The target is a DUF2939 domain-containing protein from Phenylobacterium, or possibly one domain of it. The site combines residues from its helices with a stretch of strand and nearby loops.

Target sequence: MPLGGGAAMVRPMVRQFRAAALLALLLLAQACGRKGDAEPQAAAQGLLAAVASGDAKGFEDHTDREAVRADLRRQIAGLAQQSGLEVDGGPSDAALDRMIGPDLLHLVAAGTEAPLAAPPSPAQVALMSKRIDRDHVCVHDLTPAQACILTFARQPNGWRLVAMPAADRKIEVPAEPPKKG

Starting minibinder, 75 residues long: MILEIKIKKNDKEYLKKLEKLAERMREAVKAVLKIPRIEFDFTIYADEDEDTILVVFEDEDGNEDYIIFRELEEQ

Predicted complex (target, then binder):
């Protein structure tokens, strides 16, 4: 009759616990996907606020300087390659560091040359950012191509800037969208 | 932007090659170090024996840096 009858009673509860654990893990995975848009947009807003105010510390706090140096080296190598050259050494990290900061970026009102000293609102940031993949979001231009200007990457300590232009760049901020309609 | 070329050897063919490289190098350097607020003075050293070009930069504050280029082989 009951061969190891206690084991039979435990099996259904173990299956329910395992099914609940798998469901909880699945729900956590979906929740992580939903959170991805708010966190990188907040990081972008923080960096753009530092640009608007000239806040070098705030800019640095949102930046992975080592990653931006690597990105600048890739940009330099690409431009050299277009001229039939390969980079075999340099420039130093110190030279690259002079290219990384808020003073090279200039917020302007879209379609104008009017400088903006105020941080973009969350709604404006949402209009000027796009998800590239699970781990990358960019602030893009306002052309139909939406070419990336600034790229943020997911990192253990938050989303941080990992790519930026090598030279002075205007960043057009779209008009504040109307509230609901 | 200032372009300066120093030549190790006096060879007419080498000088002609350097003139072509200087024109390509000028645009590449401008494109690579396009910082509107900072002008770099630079000097180009070419070594025909190593296929390398050393570019030394100096900004207005006297900070020096360099980039070493190698010609990509063409076919």
């Amino acid at each position: 009759m009951p061969l190891g009858g206690g084991a039979a009673m435990v099996r259904p509860m173990v299956r329910q616990f395992r099914a609940a654990a798998l469901l909880a893990l699945l729900l956590l995975a979906q929740a992580c996907g939903r959170k991805g848009d708010a966190e990188p947009q907040a990081a972008a807003q923080g960096l753009l606020a530092a640009v608007a105010s000239g806040d070098a510390k705030g800019f640095e706090d949102h930046t992975d300087r080592e990653a931006v140096r690597a990105d600048l080296r890739r940009q330099i190598a690409g431009l050299a390659q277009q001229s039939g050259l390969e980079v075999d050494g340099g420039p130093s990290d110190a030279a690259l560091d002079r290219m990384i900061g808020p003073d090279l970026l200039h917020l302007v009102a879209a379609g104008t040359e009017a400088p903006l000293a105020a941080p973009p609102s969350p709604a404006q940031v949402a209009l000027m950012s796009k998800r590239i993949d699970r781990d990358h979001v960019c602030v893009h231009d306002l052309t139909p191509a939406q070419a990336c200007i600034l790229t943020f990457a997911r990192q253990p300590n938050g989303w941080r800037l990992v790519a930026m232009p090598a030279a002075d760049r205007k960043i057009e901020v779209p008009a504040e969208p109307p509230k609901k309609g | 932007m200032i372009l300066e070329i120093k030549i190790k050897k006096n060879d007419k063919e080498y000088l002609k090659k350097l003139e072509k490289l200087a024109e390509r190098m000028r645009e590449a350097v401008k494109a690579v170090l396009k910082i509107p607020r900072i002008e770099f003075d630079f000097t180009i050293y070419a070594d025909e024996d190593e296929d390398t070009i050393l570019v030394v930069f100096e900004d207005e504050d006297g900070n020096e840096d360099y980039i070493i280029f190698r010609e990509l082989e063409e076919q």

The binder's fourth strand runs along the target strand from Leu85 to Gly89, while its first helix meets target residues including Ile76 and Met99. All structures and binding effects here are computed predictions, not measurements. Each round makes one or more swaps in the parent, the best binder so far.

Round 1. What happens to binding of the target when the binder carries p.Val29Ile?

Result: Predicted binding stays about level. Neither side chain at this first-helix position keeps a contact with the target, so the extra carbon seems to offer the interface little. Binder Tyr66 loses its contact with target Gly90, at no evident cost. The parent stays.

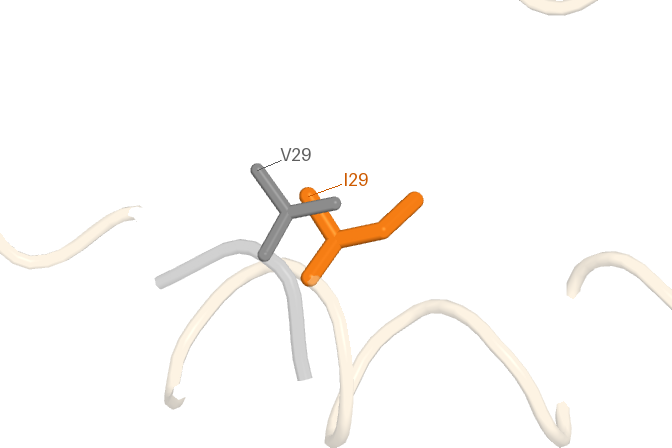
The p.Val29Ile swap, old side chain gray and new orange; target residues, blue in close-ups, are too distant to appear here. These views use one predicted model apiece and draw its polar contacts as dashes; a bond that most other predictions lack is treated as absent in the text.

Round 2. Weaker or stronger: the binder with p.Arg24Ala + p.Ile68Pro?

Result: Much weaker in the prediction, with no reliable placement on the target. In the parent, helix residue Arg24 hydrogen-bonds to the backbone of target Ser83, and fourth-strand Ile68 pairs backbone to backbone with target Asp88 and Gly89. Proline lacks an amide hydrogen and plausibly breaks that pairing, though losing the arginine may also matter. Both swaps are dropped.

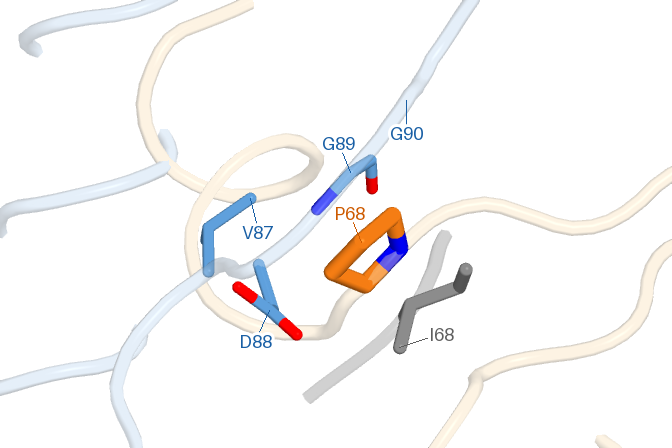
The p.Ile68Pro swap laid onto the parent's pose, beside target Val87, Asp88, Gly89 and Gly90.

Round 3. Is binding gained or reduced with p.Leu21Phe + p.Pro36Met?

Result: Gained, as modelled. In the binder's first helix, position 21 has no lasting target contact before or after. Pro36 had none either, but Met36 rests against target Pro91 and Met99, and the pose shifts. A flexible nonpolar chain reaching a hydrophobic patch is a likely explanation, although neither swap is tested alone. Both enter the new parent.

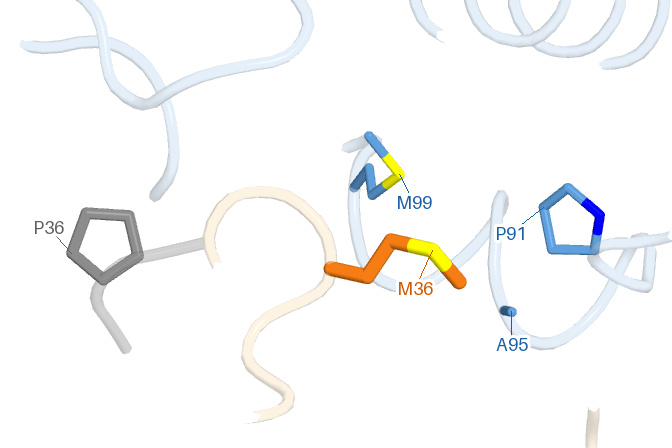
The p.Pro36Met swap, with the old binder laid onto the new pose, near target Pro91, Ala95 and Met99.

Round 4. What happens to binding when the binder carries p.Phe57Gln + p.Tyr66Leu?

Result: Predicted binding deteriorates. On the binder's third strand, Phe57 grazed target Ala95, whereas Gln57 hydrogen-bonds to target Arg98. On the fourth, Tyr66 covered target Gly89 and Gly90, whereas Leu66 makes a backbone hydrogen bond with target Ser92. Binder Ala28 gains contact with target Ser83, but binder Asp65 loses its hydrogen bond to target Ser92, and binder Arg70 its packing and salt bridge with target Glu86. The losses apparently outweigh the gains, and the parent stays.

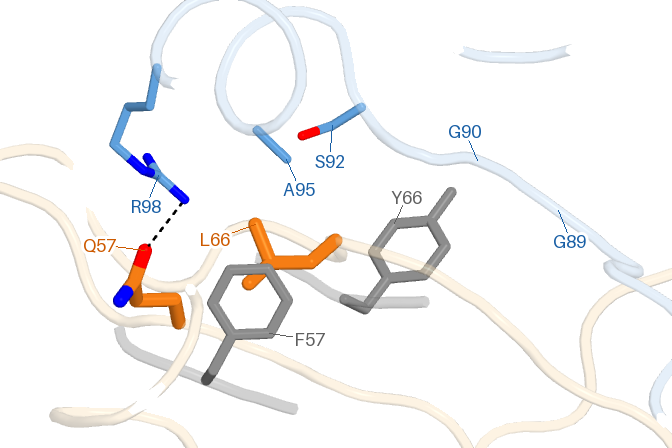
The p.Phe57Gln + p.Tyr66Leu swaps, with target Gly89, Gly90, Ser92, Ala95 and Arg98.

Round 5. Weaker or stronger: the binder with p.Asp59Thr + p.Ile67Thr?

Result: Far weaker by prediction, and no dependable pose emerges. The parent's third-strand Asp59 only brushes target Arg98, while its fourth-strand Ile67 sits against target Val87 and Pro91. Putting a smaller, polar threonine against that nonpolar surface is the likelier culprit, but the two effects cannot be separated. Neither swap is kept.

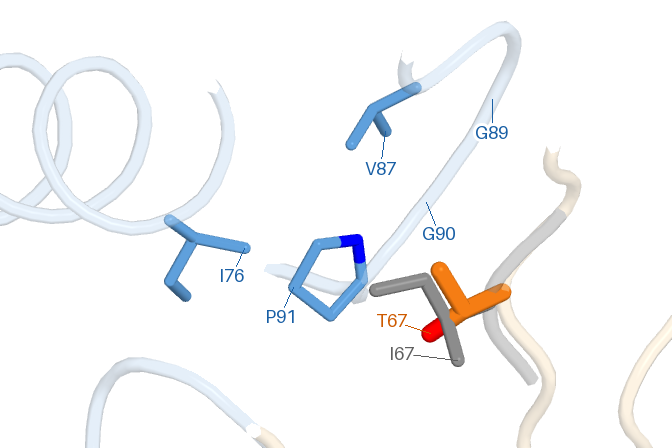
The p.Ile67Thr swap, with target Ile76, Val87, Gly89, Gly90 and Pro91.

Round 6. Is binding gained or reduced with p.Phe69Tyr?

Result: Sharply reduced, in the computation, leaving no trustworthy pose. Phe69, on the binder's fourth strand, nestles among target Ala80, Leu85 and Val87. Tyrosine adds only a hydroxyl, which suggests that this hydrophobic pocket lacks either the room or a hydrogen-bond partner for it. The parent keeps phenylalanine.

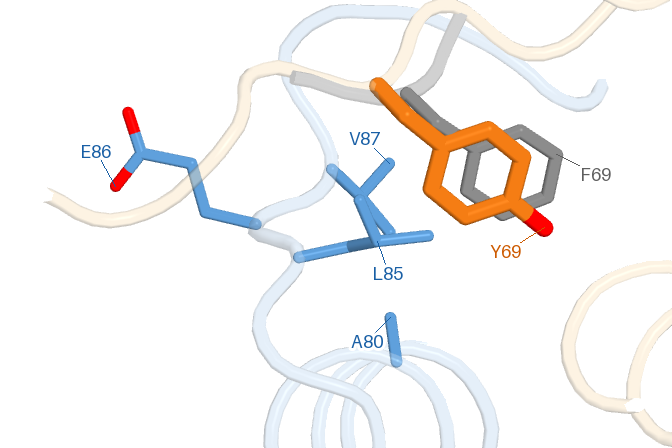
The p.Phe69Tyr swap, with target Ala80, Leu85, Glu86 and Val87.

Round 7. What happens to binding when the binder carries p.Val32Ile?

Result: Predicted binding improves. From the binder's first helix, Val32 touched target Ile76 and Leu79; Ile32 touches target Leu79 and Ala80. The longer branched chain probably fits this nonpolar helical surface more snugly. This swap stands alone, so it earns the credit, and it joins the parent.

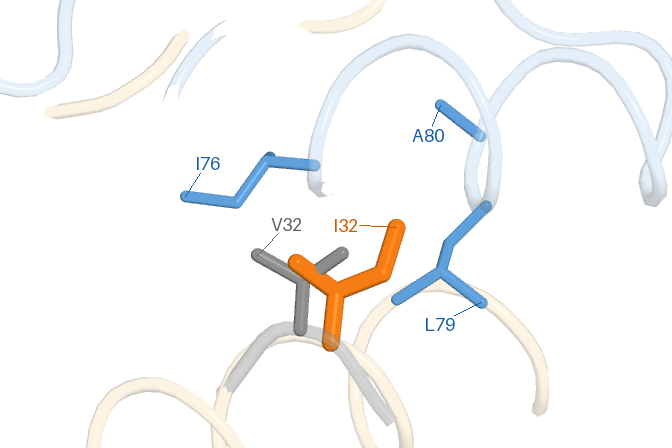
The p.Val32Ile swap, with target Ile76, Leu79 and Ala80.

Round 8. Weaker or stronger: the binder with p.Glu60Asp?

Result: Neither, as modelled. Binder loop residue Glu60 lies against target Arg98, which the shorter aspartate hardly reaches. The charge is preserved, and the lost packing seems to matter little. The parent stays.

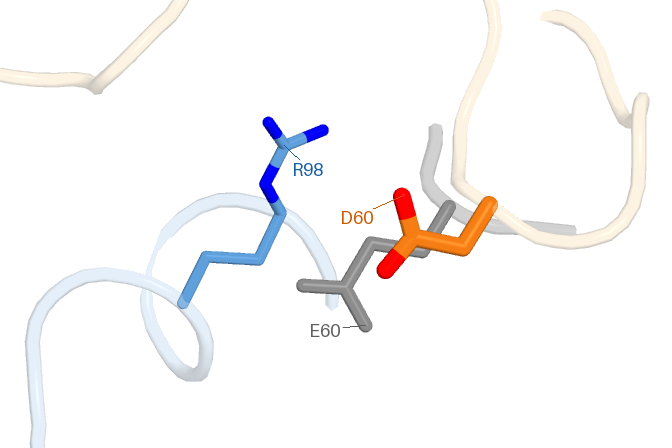
The p.Glu60Asp swap, with target Arg98.

Round 9. Is binding gained or reduced with p.Phe57Tyr?

Result: Neither; predicted binding is about unchanged. The parent's Phe57 now leans on target Ala95, while tyrosine only skims target Ala95 and Arg98. A hydroxyl is tolerated here, unlike at binder position 69, perhaps because this ring is less enclosed. The swap is not retained.

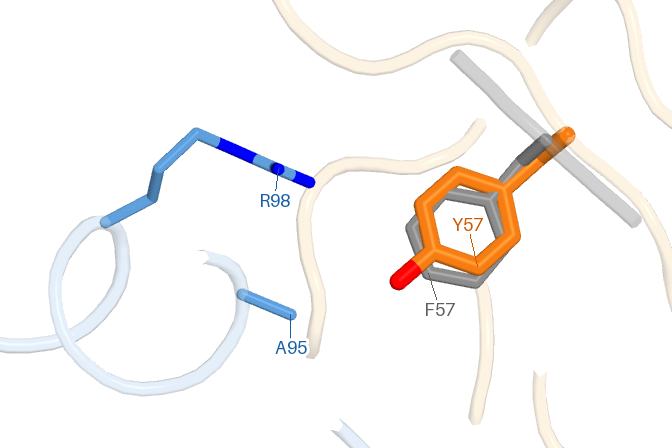
The p.Phe57Tyr swap, with target Ala95 and Arg98.

Round 10. What happens to binding when the binder carries p.Met25Tyr + p.Lys30Glu?

Result: Binding is predicted to improve. In the binder's first helix, Tyr25 contacts target Leu85 just as methionine did, and position 30 holds no stable target contact with either charge. The ring might cover the leucine better, or the charge reversal might help indirectly, but the contacts do not explain the gain. Both swaps go forward.

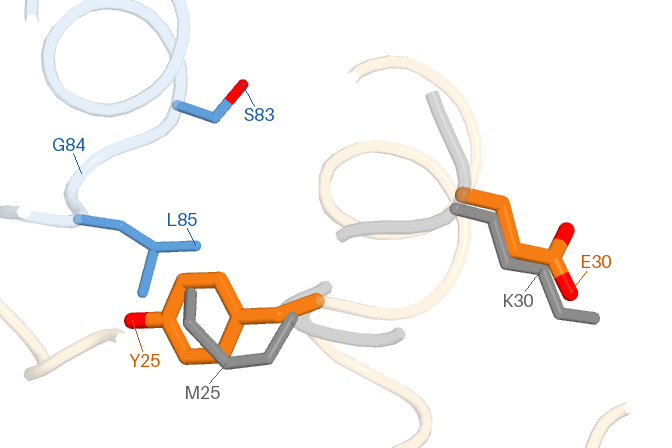
The p.Met25Tyr + p.Lys30Glu swaps, with target Ser83, Gly84 and Leu85.

Round 11. Weaker or stronger: the binder with p.Phe57Trp?

Result: Neither, by prediction. Phenylalanine sits against target Ala95, but the larger tryptophan makes only glancing contact with it. Extra ring area appears to buy nothing, and the parent stays.

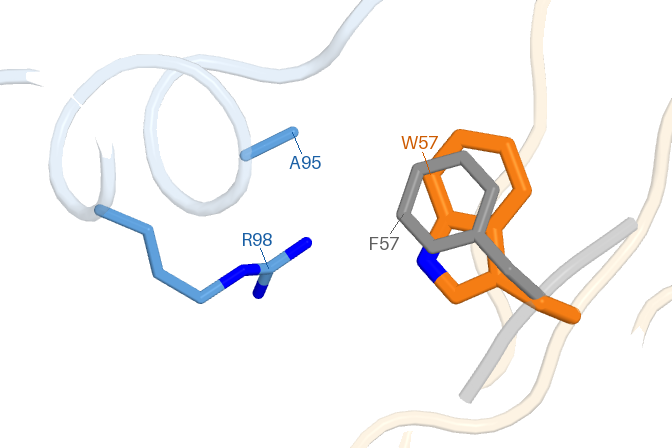
The p.Phe57Trp swap, with target Ala95 and Arg98.

Round 12. Is binding gained or reduced with p.Glu4Lys + p.Phe57Trp?

Result: Neither; computed binding is much the same. Position 4, on the binder's first strand, does not engage the target in either form, and Trp57 again loosens contact with target Ala95. Binder Ile35 now reaches target Leu79, while target Arg98 gains packing from binder Phe40 and a salt bridge from binder Glu60. Added contacts, then, need not mean a better design. The parent stays.

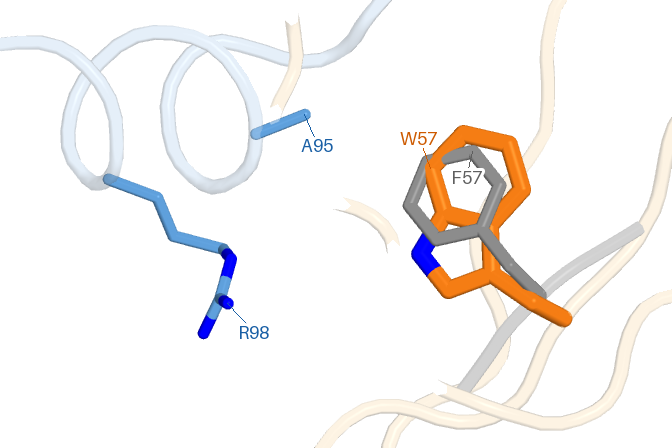
The p.Phe57Trp swap, beside target Ala95 and Arg98.

Round 13. What happens to binding when the current parent carries p.Glu60Asp?

Result: Predicted binding stays about level. In this parent Glu60 has no persistent target contact, whereas Asp60 lies against target Arg98 and forms a salt bridge. Such a pair may do little more than repay the cost of displacing water. The swap is left out.

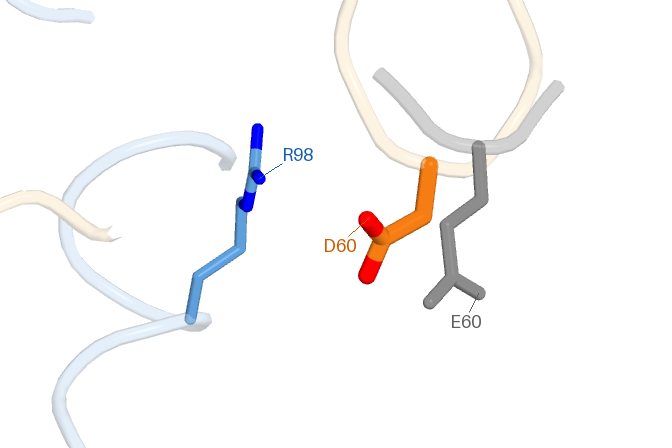
The p.Glu60Asp swap, beside target Arg98.

Round 14. Weaker or stronger: the binder with p.Ile35Lys + p.Leu72Phe?

Result: Weaker, as modelled. Binder helix residue Ile35 touched target Ala166 and Ala167; lysine meets target Leu79 instead. In the binder's loop, Phe72 keeps leucine's contacts with target Gln81, Gly84, Leu85 and Glu86, including the backbone hydrogen bond to Gly84. Binder Arg70 stops packing against target Glu86. A charge in nonpolar surroundings, a bulkier ring, or both could be responsible. Neither swap is kept.

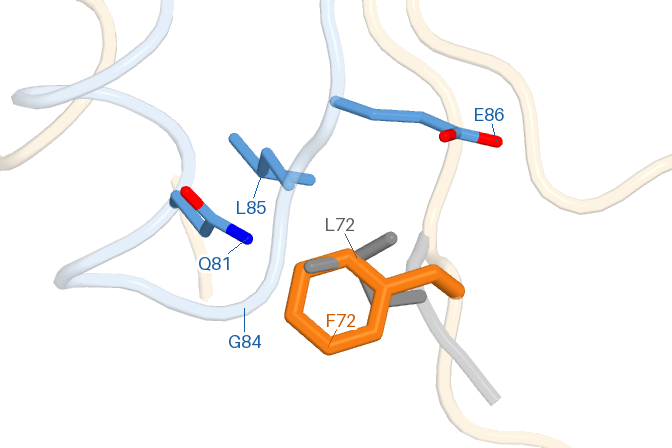
The p.Leu72Phe swap, with target Gln81, Gly84, Leu85 and Glu86.

Round 15. Is binding gained or reduced with p.Arg37Lys + p.Leu72Ile?

Result: Neither; the prediction hardly moves. Binder loop position 37 trades a hydrogen bond to the backbone of target Ala166 for a salt bridge with target Asp168, and Ile72 preserves leucine's contacts. Conserving charge at one position and nonpolar bulk at the other probably explains the tie. The parent stays.

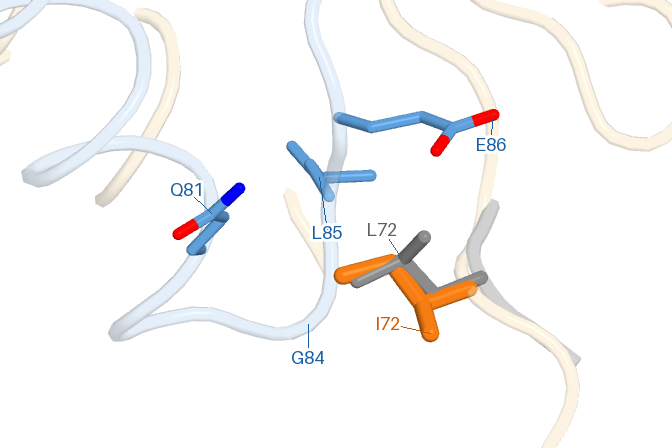
The p.Leu72Ile swap, with target Gln81, Gly84, Leu85 and Glu86.

Round 16. What happens to binding when the binder carries p.Phe69Ser + p.Glu71Asn?

Result: Predicted binding deteriorates severely, with no convincing pose. On the binder's fourth strand, Glu71 only grazed target Gly84 and Leu85, while Phe69 filled the space among target Ala80, Leu85 and Val87. Small, polar serine presumably leaves that pocket unfilled. This agrees with the sensitivity seen in round 6, though asparagine may contribute. Both swaps are dropped.

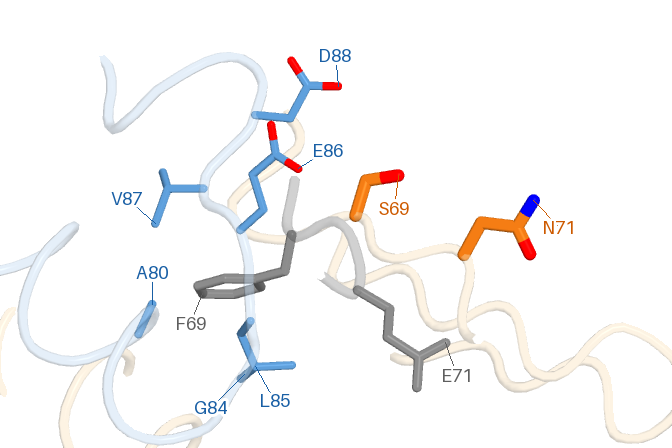
The p.Phe69Ser + p.Glu71Asn swaps, with target Ala80 and Gly84 through Asp88.

The best design overall is the parent from round 10, carrying p.Leu21Phe + p.Met25Tyr + p.Lys30Glu + p.Val32Ile + p.Pro36Met. It is predicted to be far better than the starting binder, with a confidently modelled interface.

Final sequence: MILEIKIKKNDKEYLKKLEKFAERYREAVEAILKIMRIEFDFTIYADEDEDTILVVFEDEDGNEDYIIFRELEEQ

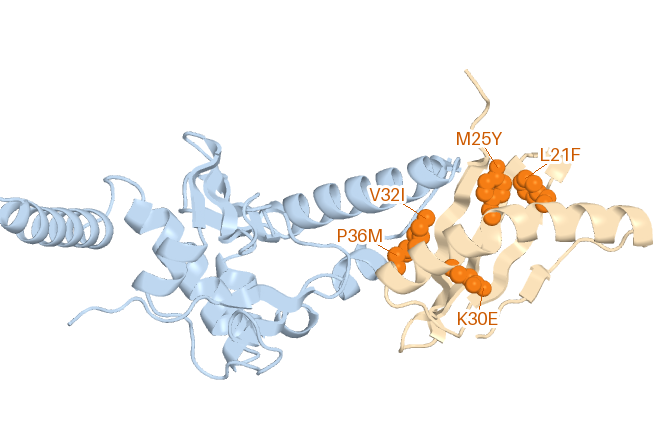
The whole final complex, target pale blue and binder pale orange, with side chains that differ from the start as orange spheres.

So what does this target want? The predictions favor a binder whose backbone at positions 68, 70 and 72 pairs with the target between Gly84 and Gly89. Along that stretch they favor Phe69 in the pocket of target Ala80, Leu85 and Val87, nonpolar Ile67 beside it, Tyr66 over the target's glycines, and leucine or isoleucine at 72.

On the binder's helix, they favor hydrophobic reach: Ile32 most clearly, with Met36 and Tyr25 supported only as members of paired swaps. Binder position 57 accepts all the aromatic rings tried, and new salt bridges to target Arg98 or Asp168 bring no clear predicted gain.

The clearest thing to avoid is a hydroxyl on the ring at binder position 69. Paired swaps also argue, less directly, against serine there, proline at 68, threonine at 67, lysine at 35, and removing the rings at 57 and 66 together.